# Changing a minibinder against a Halomonas peptidase M23 domain-containing protein

The target was a peptidase M23 domain-containing protein from Halomonas.

Target sequence: MLIQAREGMPVKAVHAGRVVFADWMRGFGNLLILDHGDQVMTLHAHLQQFHVEVGQAVSGGDTIGTVGTSGGHESSALYFEVRRNGDPIDPQAWIARR

Starting binder, 83 residues: DYHFVNSLFKLAKLFSPSKQKEVKKIVKKYKKEIEKKGKFTKKELKKILNDFLKDIKKLFKKLGIKDFKAYENLFKIIFDLSQ

In silico complex, binder last:
């Protein structure tokens, strides 16, 4: 899911979790992955900066990074994805269960 | 190919220093295999992933790590994204 936002805007964790990946990846730029338990992970791509480190625990609402254009996008946006058991799922369905 | 392997090295940071050493040994084995052949079909890369996951599972049993499924999911995500 691609969310339009201005470069530098805060990206916040949608749920408590732990940082399991925070590095550059071709096609995604700066990629951040959170493990939320129950086989669920969230992906945050094209970030400008990371504000957290691998292994760090976060609470819902914590700032984990900033929106950017990393990885070859023409305009700033957040790429957001939810994965269950490693497979993409509808982010709205998972977020709405709160 | 090399992007997938490099991403696997970065994932080793999830582990304590002693466990990082063991994970990195396994990753280095598959890096050498990839460097030796140079080019791979998607099917061949998927086989390498499956073999890698077998080795990681054995290591997790040896080390008493119970969260293998979460790490398996993460490795599969990284594989998918590197394609």
């Amino acid at each position: 899911m691609l969310i339009q936002a201005r470069e530098g805007m805060p990206v916040k964790a949608v749920h408590a979790g732990r940082v399991v990946f925070a590095d550059w990846m071709r096609g995604f730029g700066n990629l951040l992955i959170l493990d939320h338990g129950d086989q669920v992970m969230t992906l945050h791509a094209h970030l400008q900066q990371f504000h957290v480190e691998v292994g760090q625990a976060v609470s819902g609402g914590d700032t984990i990074g900033t929106v950017g254009t990393s990885g070859g996008h023409e305009s700033s946006a957040l790429y957001f994805e939810v994965r269950r058991n490693g497979d993409p799922i509808d982010p709205q369905a998972w977020i709405a269960r709160r | 190919d090399y992007h997938f392997v490099n991403s696997l090295f970065k994932l080793a940071k999830l582990f304590s220093p002693s466990k990082q050493k063991e994970v990195k040994k396994i990753v280095k084995k598959y890096k050498k295999e990839i460097e030796k052949k140079g080019k791979f079909t998607k099917k061949e890369l998927k086989k390498i992933l499956n073999d890698f996951l077998k080795d990681i599972k054995k290591l997790f049993k040896k080390l008493g790590i119970k969260d293998f499924k979460a790490y398996e999911n993460l490795f599969k995500i990284i594989f998918d994204l590197s394609q």

All structures and outcomes here were computed, and none was confirmed by experiment.

## L74Y and D80E

The predicted affinity of the L74Y/D80E mutant came out behind that of the starting binder, which remained the current lead. In helix 4, L74 had rested against target V20, I33 and M41. Tyrosine reached F21 and hydrogen-bonded to the V20 backbone but lost I33, perhaps fitting this nonpolar patch less well. E80 preserved the salt bridge to target R83.

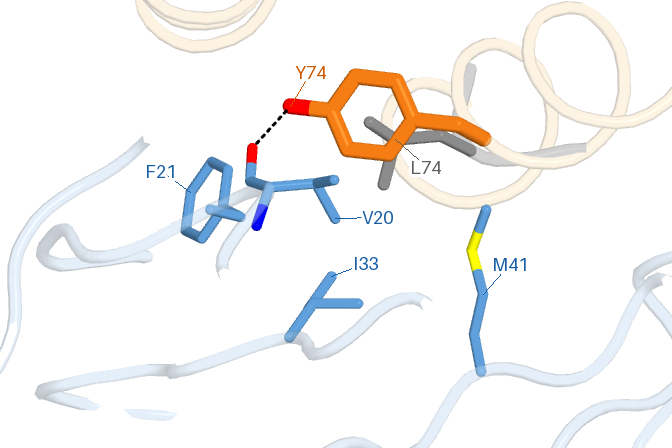
L74Y with target V20, F21, I33 and M41, showing the old side chain in gray, the new in orange and target residues in blue. Only one of the repeated predictions is pictured each time, with dashes for its possible hydrogen bonds; a bond that most other predictions lack is treated as absent in the text.

## L14F and L81P

L14F with L81P produced far looser predicted binding than the current lead and was dropped. L14 in helix 1 had touched target V20 and V54, while L81 in helix 4 had met M25, F28 and L43. The mutant could not be placed reliably on the target. Proline, which disrupts helical hydrogen bonding, was a plausible cause.

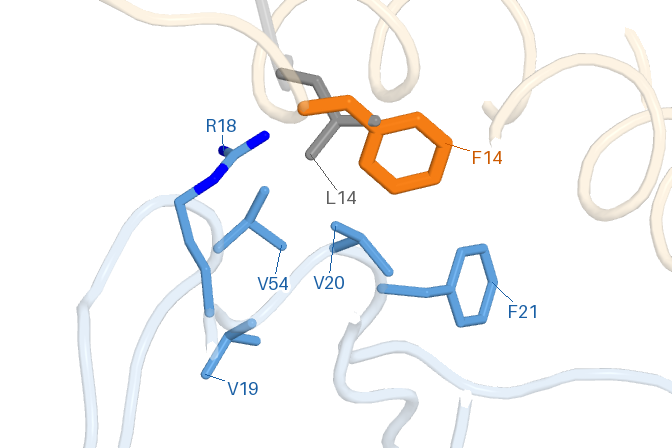
L14F with target V20, F21 and V54.

## K10L and I77M

K10L with I77M was expected to weaken binding and was not kept. In helix 1, leucine could make neither K10's salt bridge to target D23 nor its hydrogen bond to the W24 backbone. In helix 4, methionine kept target R83 and gained I33, but gave up M41, L43 and G86. Either set of losses could have mattered.

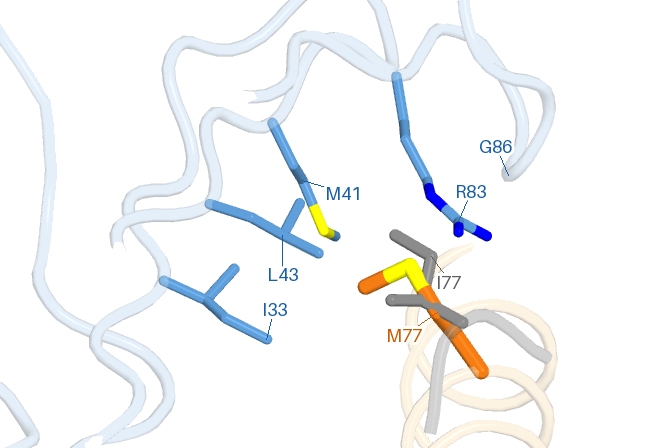
I77M with target I33, M41, L43, R83 and G86.

## A70M and S82Q

In the A70M/S82Q mutant, predicted recognition of the target improved, making it the current lead. Both small helix 4 residues had only grazed the target. Methionine now lay against target V20 and M41, and glutamine against M25. The longer side chains probably filled unused space, though their separate contributions were unknown.

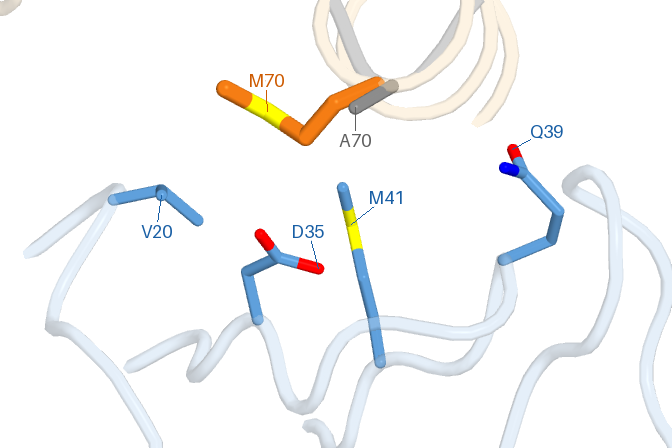
A70M with target V20, D35, Q39 and M41.

## Q20R and K24V

The Q20R/K24V mutant's modelled affinity was higher, and it became the current lead. Neither of these helix 2 positions in the binder touched the target consistently, before or after, so direct contacts did not explain the gain.

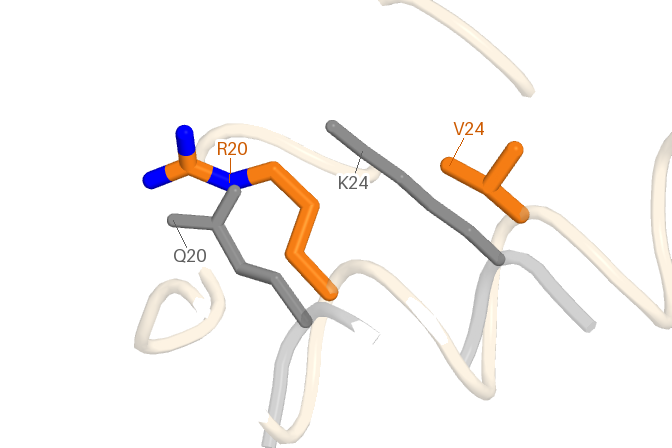
Q20R and K24V, with no target residue near enough to draw.

## N73Y and Q82L

By the model's reckoning, N73Y/Q82L was a weaker binder than the current lead, and it was set aside. In helix 4, tyrosine traded N73's hydrogen bond to target Q39 for one to N85, and binder K69 lost touch with Q39. Leucine still met target M25 but could not replace the hydrogen bond that Q82 made to the R26 backbone in the current lead. The two amides may have suited these polar partners better.

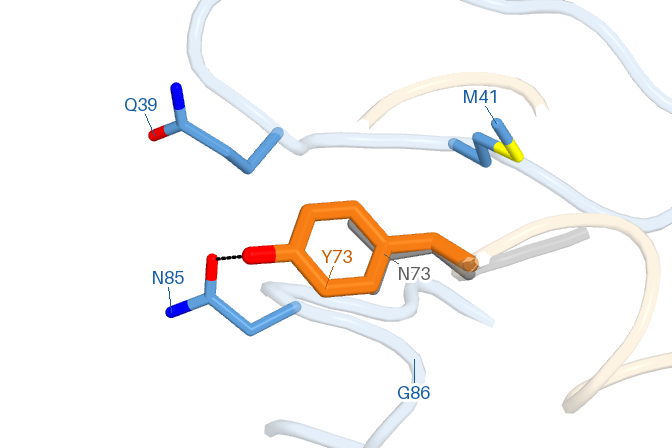
N73Y with target Q39, M41, N85 and G86.

## H3Y and I65A

The computed affinity of H3Y/I65A fell behind that of the current lead, so the pair was dropped. In helix 1, tyrosine stayed against target R26 but lacked histidine's hydrogen bond to it. Binder position 65, in a loop, had no lasting target contact with either side chain. Which change was responsible remained open.

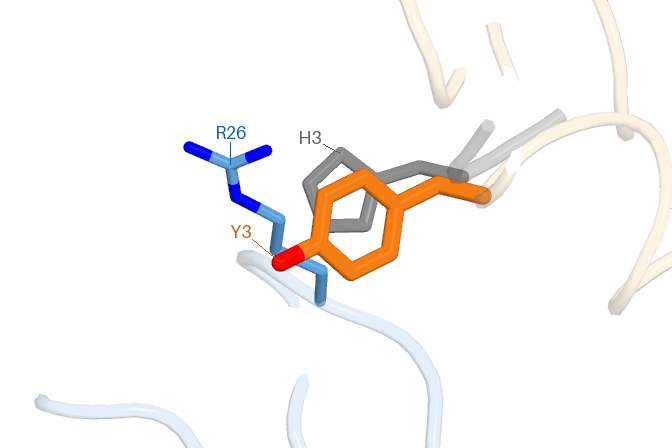
H3Y with target R26.

## L14F and L81I

L14F with L81I gave looser predicted binding, leaving the current lead in place. F14 kept target V20 and V54 and added F21. Isoleucine at 81, however, held only F28, losing M25 and L43, and binder K10 lost its salt bridge to D23. Isoleucine branches closer to the backbone than leucine does, so it may have lacked the shape to span this hydrophobic patch.

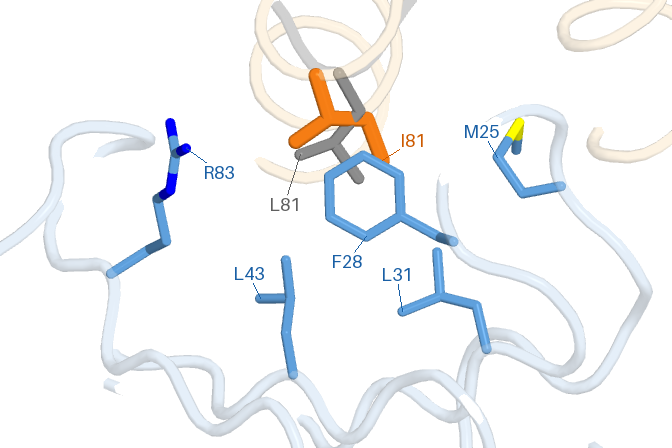
L81I with target M25, F28 and L43.

## K13N and M70S

K13N with M70S was expected to weaken binding and was discarded. In helix 1, neutral asparagine gave up K13's salt bridge to target D23. Serine at 70 scarcely reached the target, where methionine had covered V20, D35 and M41. The contact of binder I77 with L43 and the hydrogen bond from Q82 to R26 also disappeared. Both charge and side-chain reach may have counted.

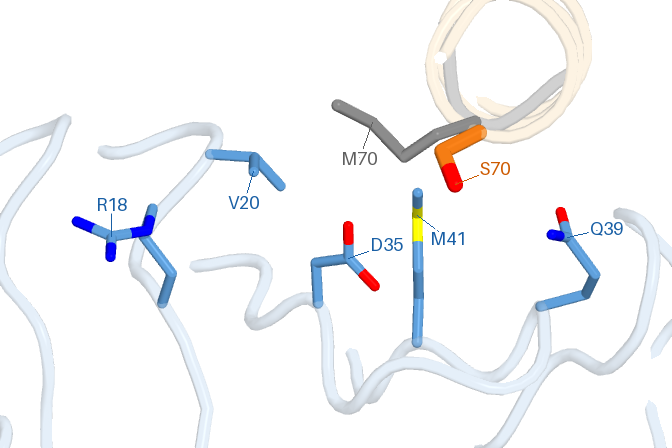
M70S with target V20, D35, Q39 and M41.

## H3F and Q82L

Predicted recognition was poorer in the H3F/Q82L mutant, and the current lead stood. F3 still lay against target R26 and L82 against M25, but neither nonpolar side chain could hydrogen-bond to R26 as its predecessor had. Q82L had now appeared in two unfavorable pairs, suggesting a preference for glutamine without isolating it.

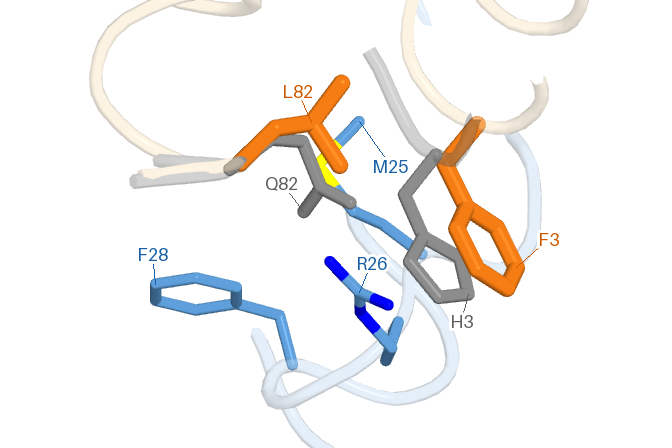
Q82L and H3F with target M25, R26 and F28.

## K13A and M70A

The K13A/M70A mutant's affinity was seemingly lower in the model, so it was not kept. A13 lost the salt bridge to target D23, and A70 only brushed the surface that methionine had covered. Binder K10 and L11 also lost contact with target F21. As with K13N/M70S, shortening both side chains appeared costly, but the cost could not be divided between them.

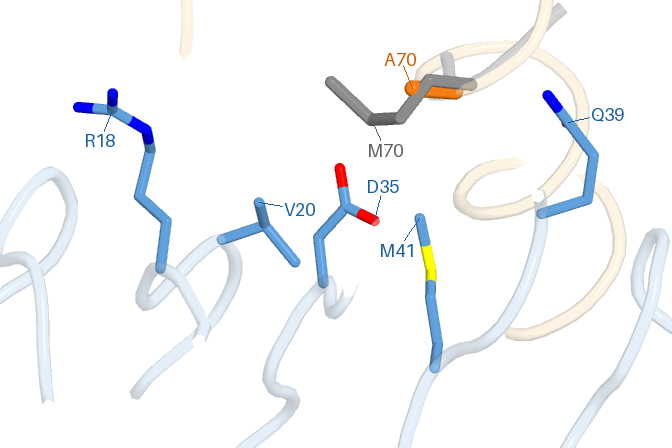
M70A with target V20, D35, Q39 and M41.

## K10R and L74E

By the model's reckoning, K10R/L74E was a far weaker binder than the current lead and was dropped. No dependable bound arrangement emerged. Arginine retained the positive charge that K10 had offered target D23, whereas glutamate brought a negative charge to the position facing V20, I33 and M41. Burying charge there seemed the likelier problem, although arginine was not tested alone.

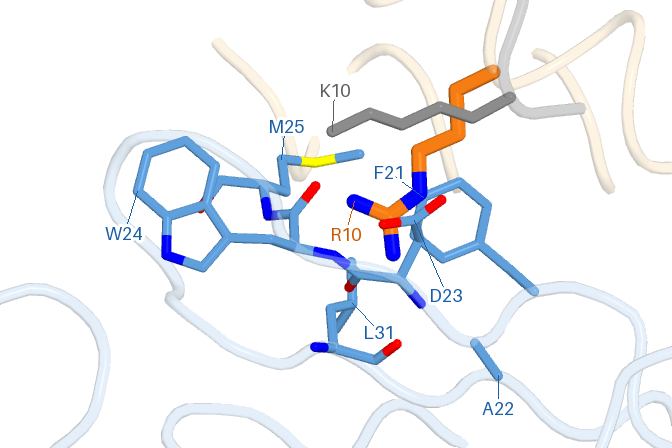
K10R, with the mutant laid onto the earlier design's pose, beside target F21, D23 and W24.

## N73S and L74M

The predicted affinity of N73S/L74M came out behind, and the current lead was retained. The shorter serine touched target M41 and N85 but lost the hydrogen bond to Q39. Methionine at 74, like tyrosine earlier, exchanged target I33 for F21, and binder I78 lost its own contact with F21. Being hydrophobic may not have been enough at 74 without leucine's shape.

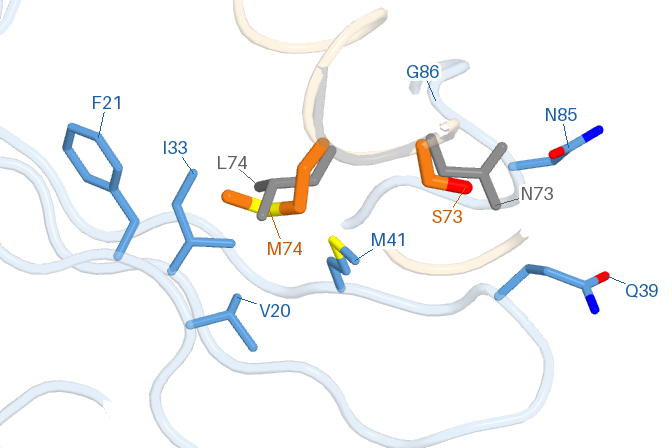
L74M and N73S with target V20, F21, I33, Q39, M41 and N85.

## H3Y and V5I

H3Y with V5I produced tighter predicted binding and became the current lead. Y3 again rested on target R26 without histidine's hydrogen bond, while position 5, also in helix 1, stayed clear of the target. The contacts offered no clear reason for the gain. H3Y had fared worse alongside I65A on the same lead, so the accompanying change mattered, and the lost hydrogen bond was evidently dispensable here.

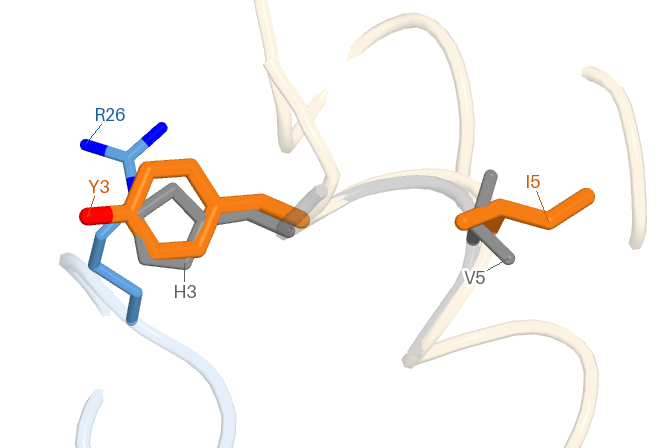
H3Y and V5I with target R26.

## D1Q and S18E

D1Q with S18E was expected to leave binding about as it was, and neither change was adopted. Position 1 at the binder's N-terminus and position 18 in helix 2 made no persistent target contact in either form, consistent with their changes in charge having little net effect.

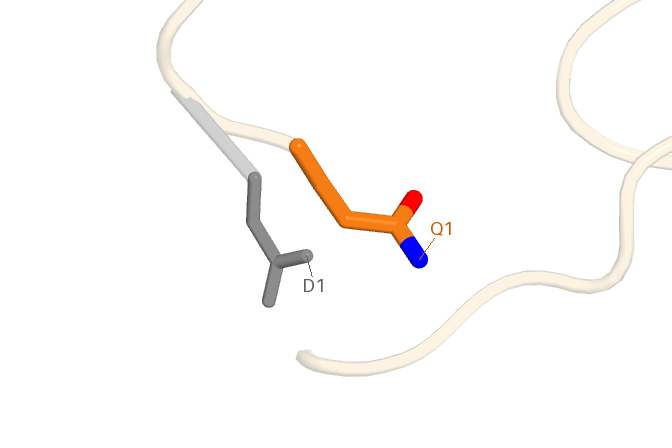
D1Q, with no target residue near enough to draw.

## L14M and L81N

In the L14M/L81N mutant, predicted recognition was far poorer than in the current lead, which stayed. M14 kept target V20 and swapped V54 for F21. Polar N81 touched only F28, abandoning M25 and L43. Along helix 4, I77 lost target M41, I78 lost F21 and D80 lost its salt bridge to R83. L81 may have anchored this stretch, though every change at 81 had come with one at 14.

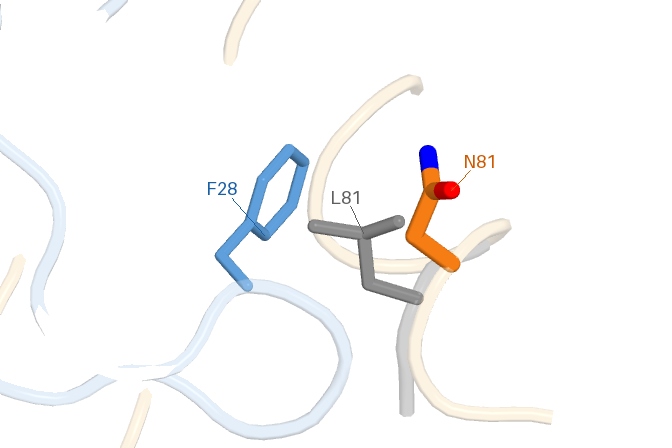
L81N with target F28, with the old binder laid onto the new pose.

## L8F and I56F

The modelled affinity of L8F/I56F was higher, and this mutant became the current lead. Neither position 8 in helix 1 nor position 56 in helix 3 engaged the target, and binder N73 actually lost contact with target G86. The larger rings might have improved packing within the binder, but the interface contacts did not account for the result.

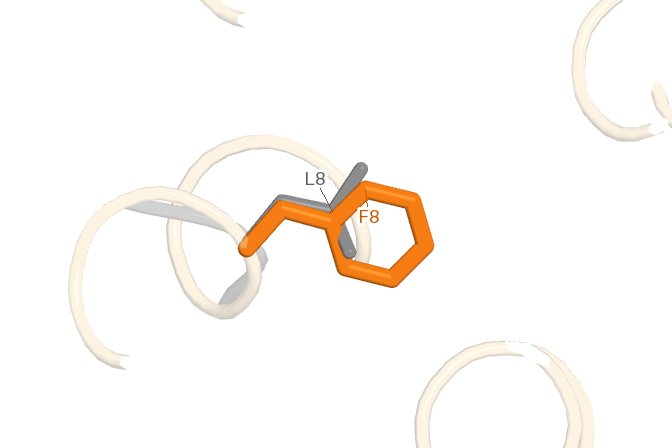
L8F, with no target residue near enough to draw.

## T41S and K66S

By the model's reckoning, T41S/K66S was about as good a binder as the current lead, which was kept. Both positions lay in binder loops and formed no regular contact with the target before or after, so there was no direct interaction for serine to disturb.

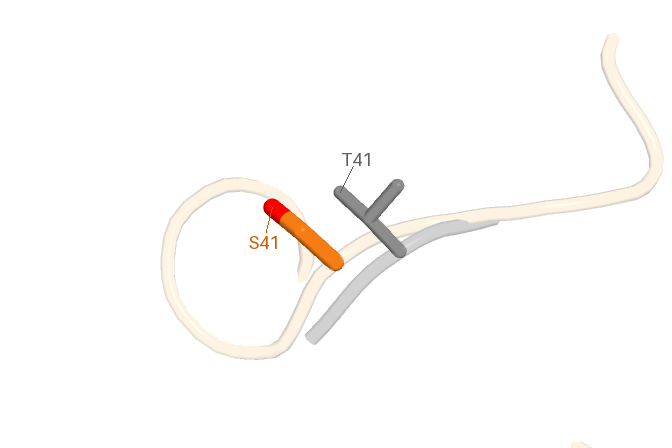
T41S, with no target residue near enough to draw.

## The final design

The best design overall carried H3Y, V5I, L8F, Q20R, K24V, I56F, A70M and S82Q. It was predicted to bind far better than the starting binder, with a confidently modelled interface.

Final sequence: DYYFINSFFKLAKLFSPSKRKEVVKIVKKYKKEIEKKGKFTKKELKKILNDFLKDFKKLFKKLGIKDFKMYENLFKIIFDLQQ

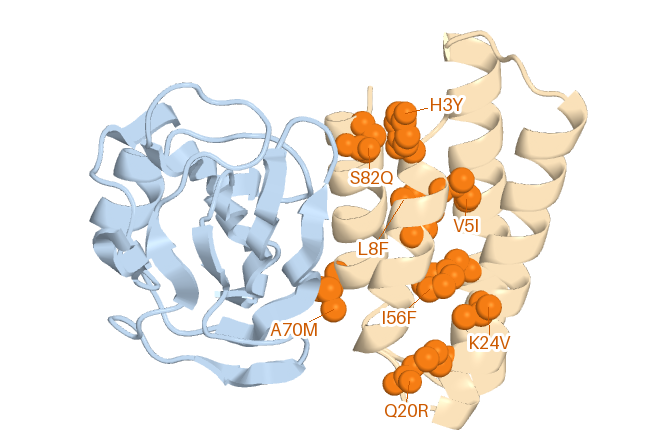
The whole final complex, with the target pale blue, the binder pale orange and side chains that differ from the start as orange spheres.

## What this target wants from a binder

The predictions favored hydrophobic side chains from helices 1 and 4 laid across the target's strands. Binder L74 covered target V20, I33 and M41, and L81 covered M25, F28 and L43. Around them, L11 met F21, L14 met V20 and V54, I78 met F21 and M25, I77 met R83 and G86, and the long M70 reached M41.

Charged and polar partners completed the favored interface: lysines at binder positions 10 and 13 for target D23, an acid at 80 for R83, and amides at 73 and 82 for Q39 and the R26 backbone. A ring at position 3 rested on R26 and did not need to hydrogen-bond to it.

The predictions argued most strongly against mutants with a charge at 74, or with proline or a polar residue at 81. They also disfavored those that reshaped the hydrophobic residues at 14, 74, 77 or 81, removed the lysines facing D23, replaced the amides or shortened M70. Some favored changes lay outside the interface, so the rest of the binder was worth varying too. Because changes always came in pairs, each preference for a single position remained an inference.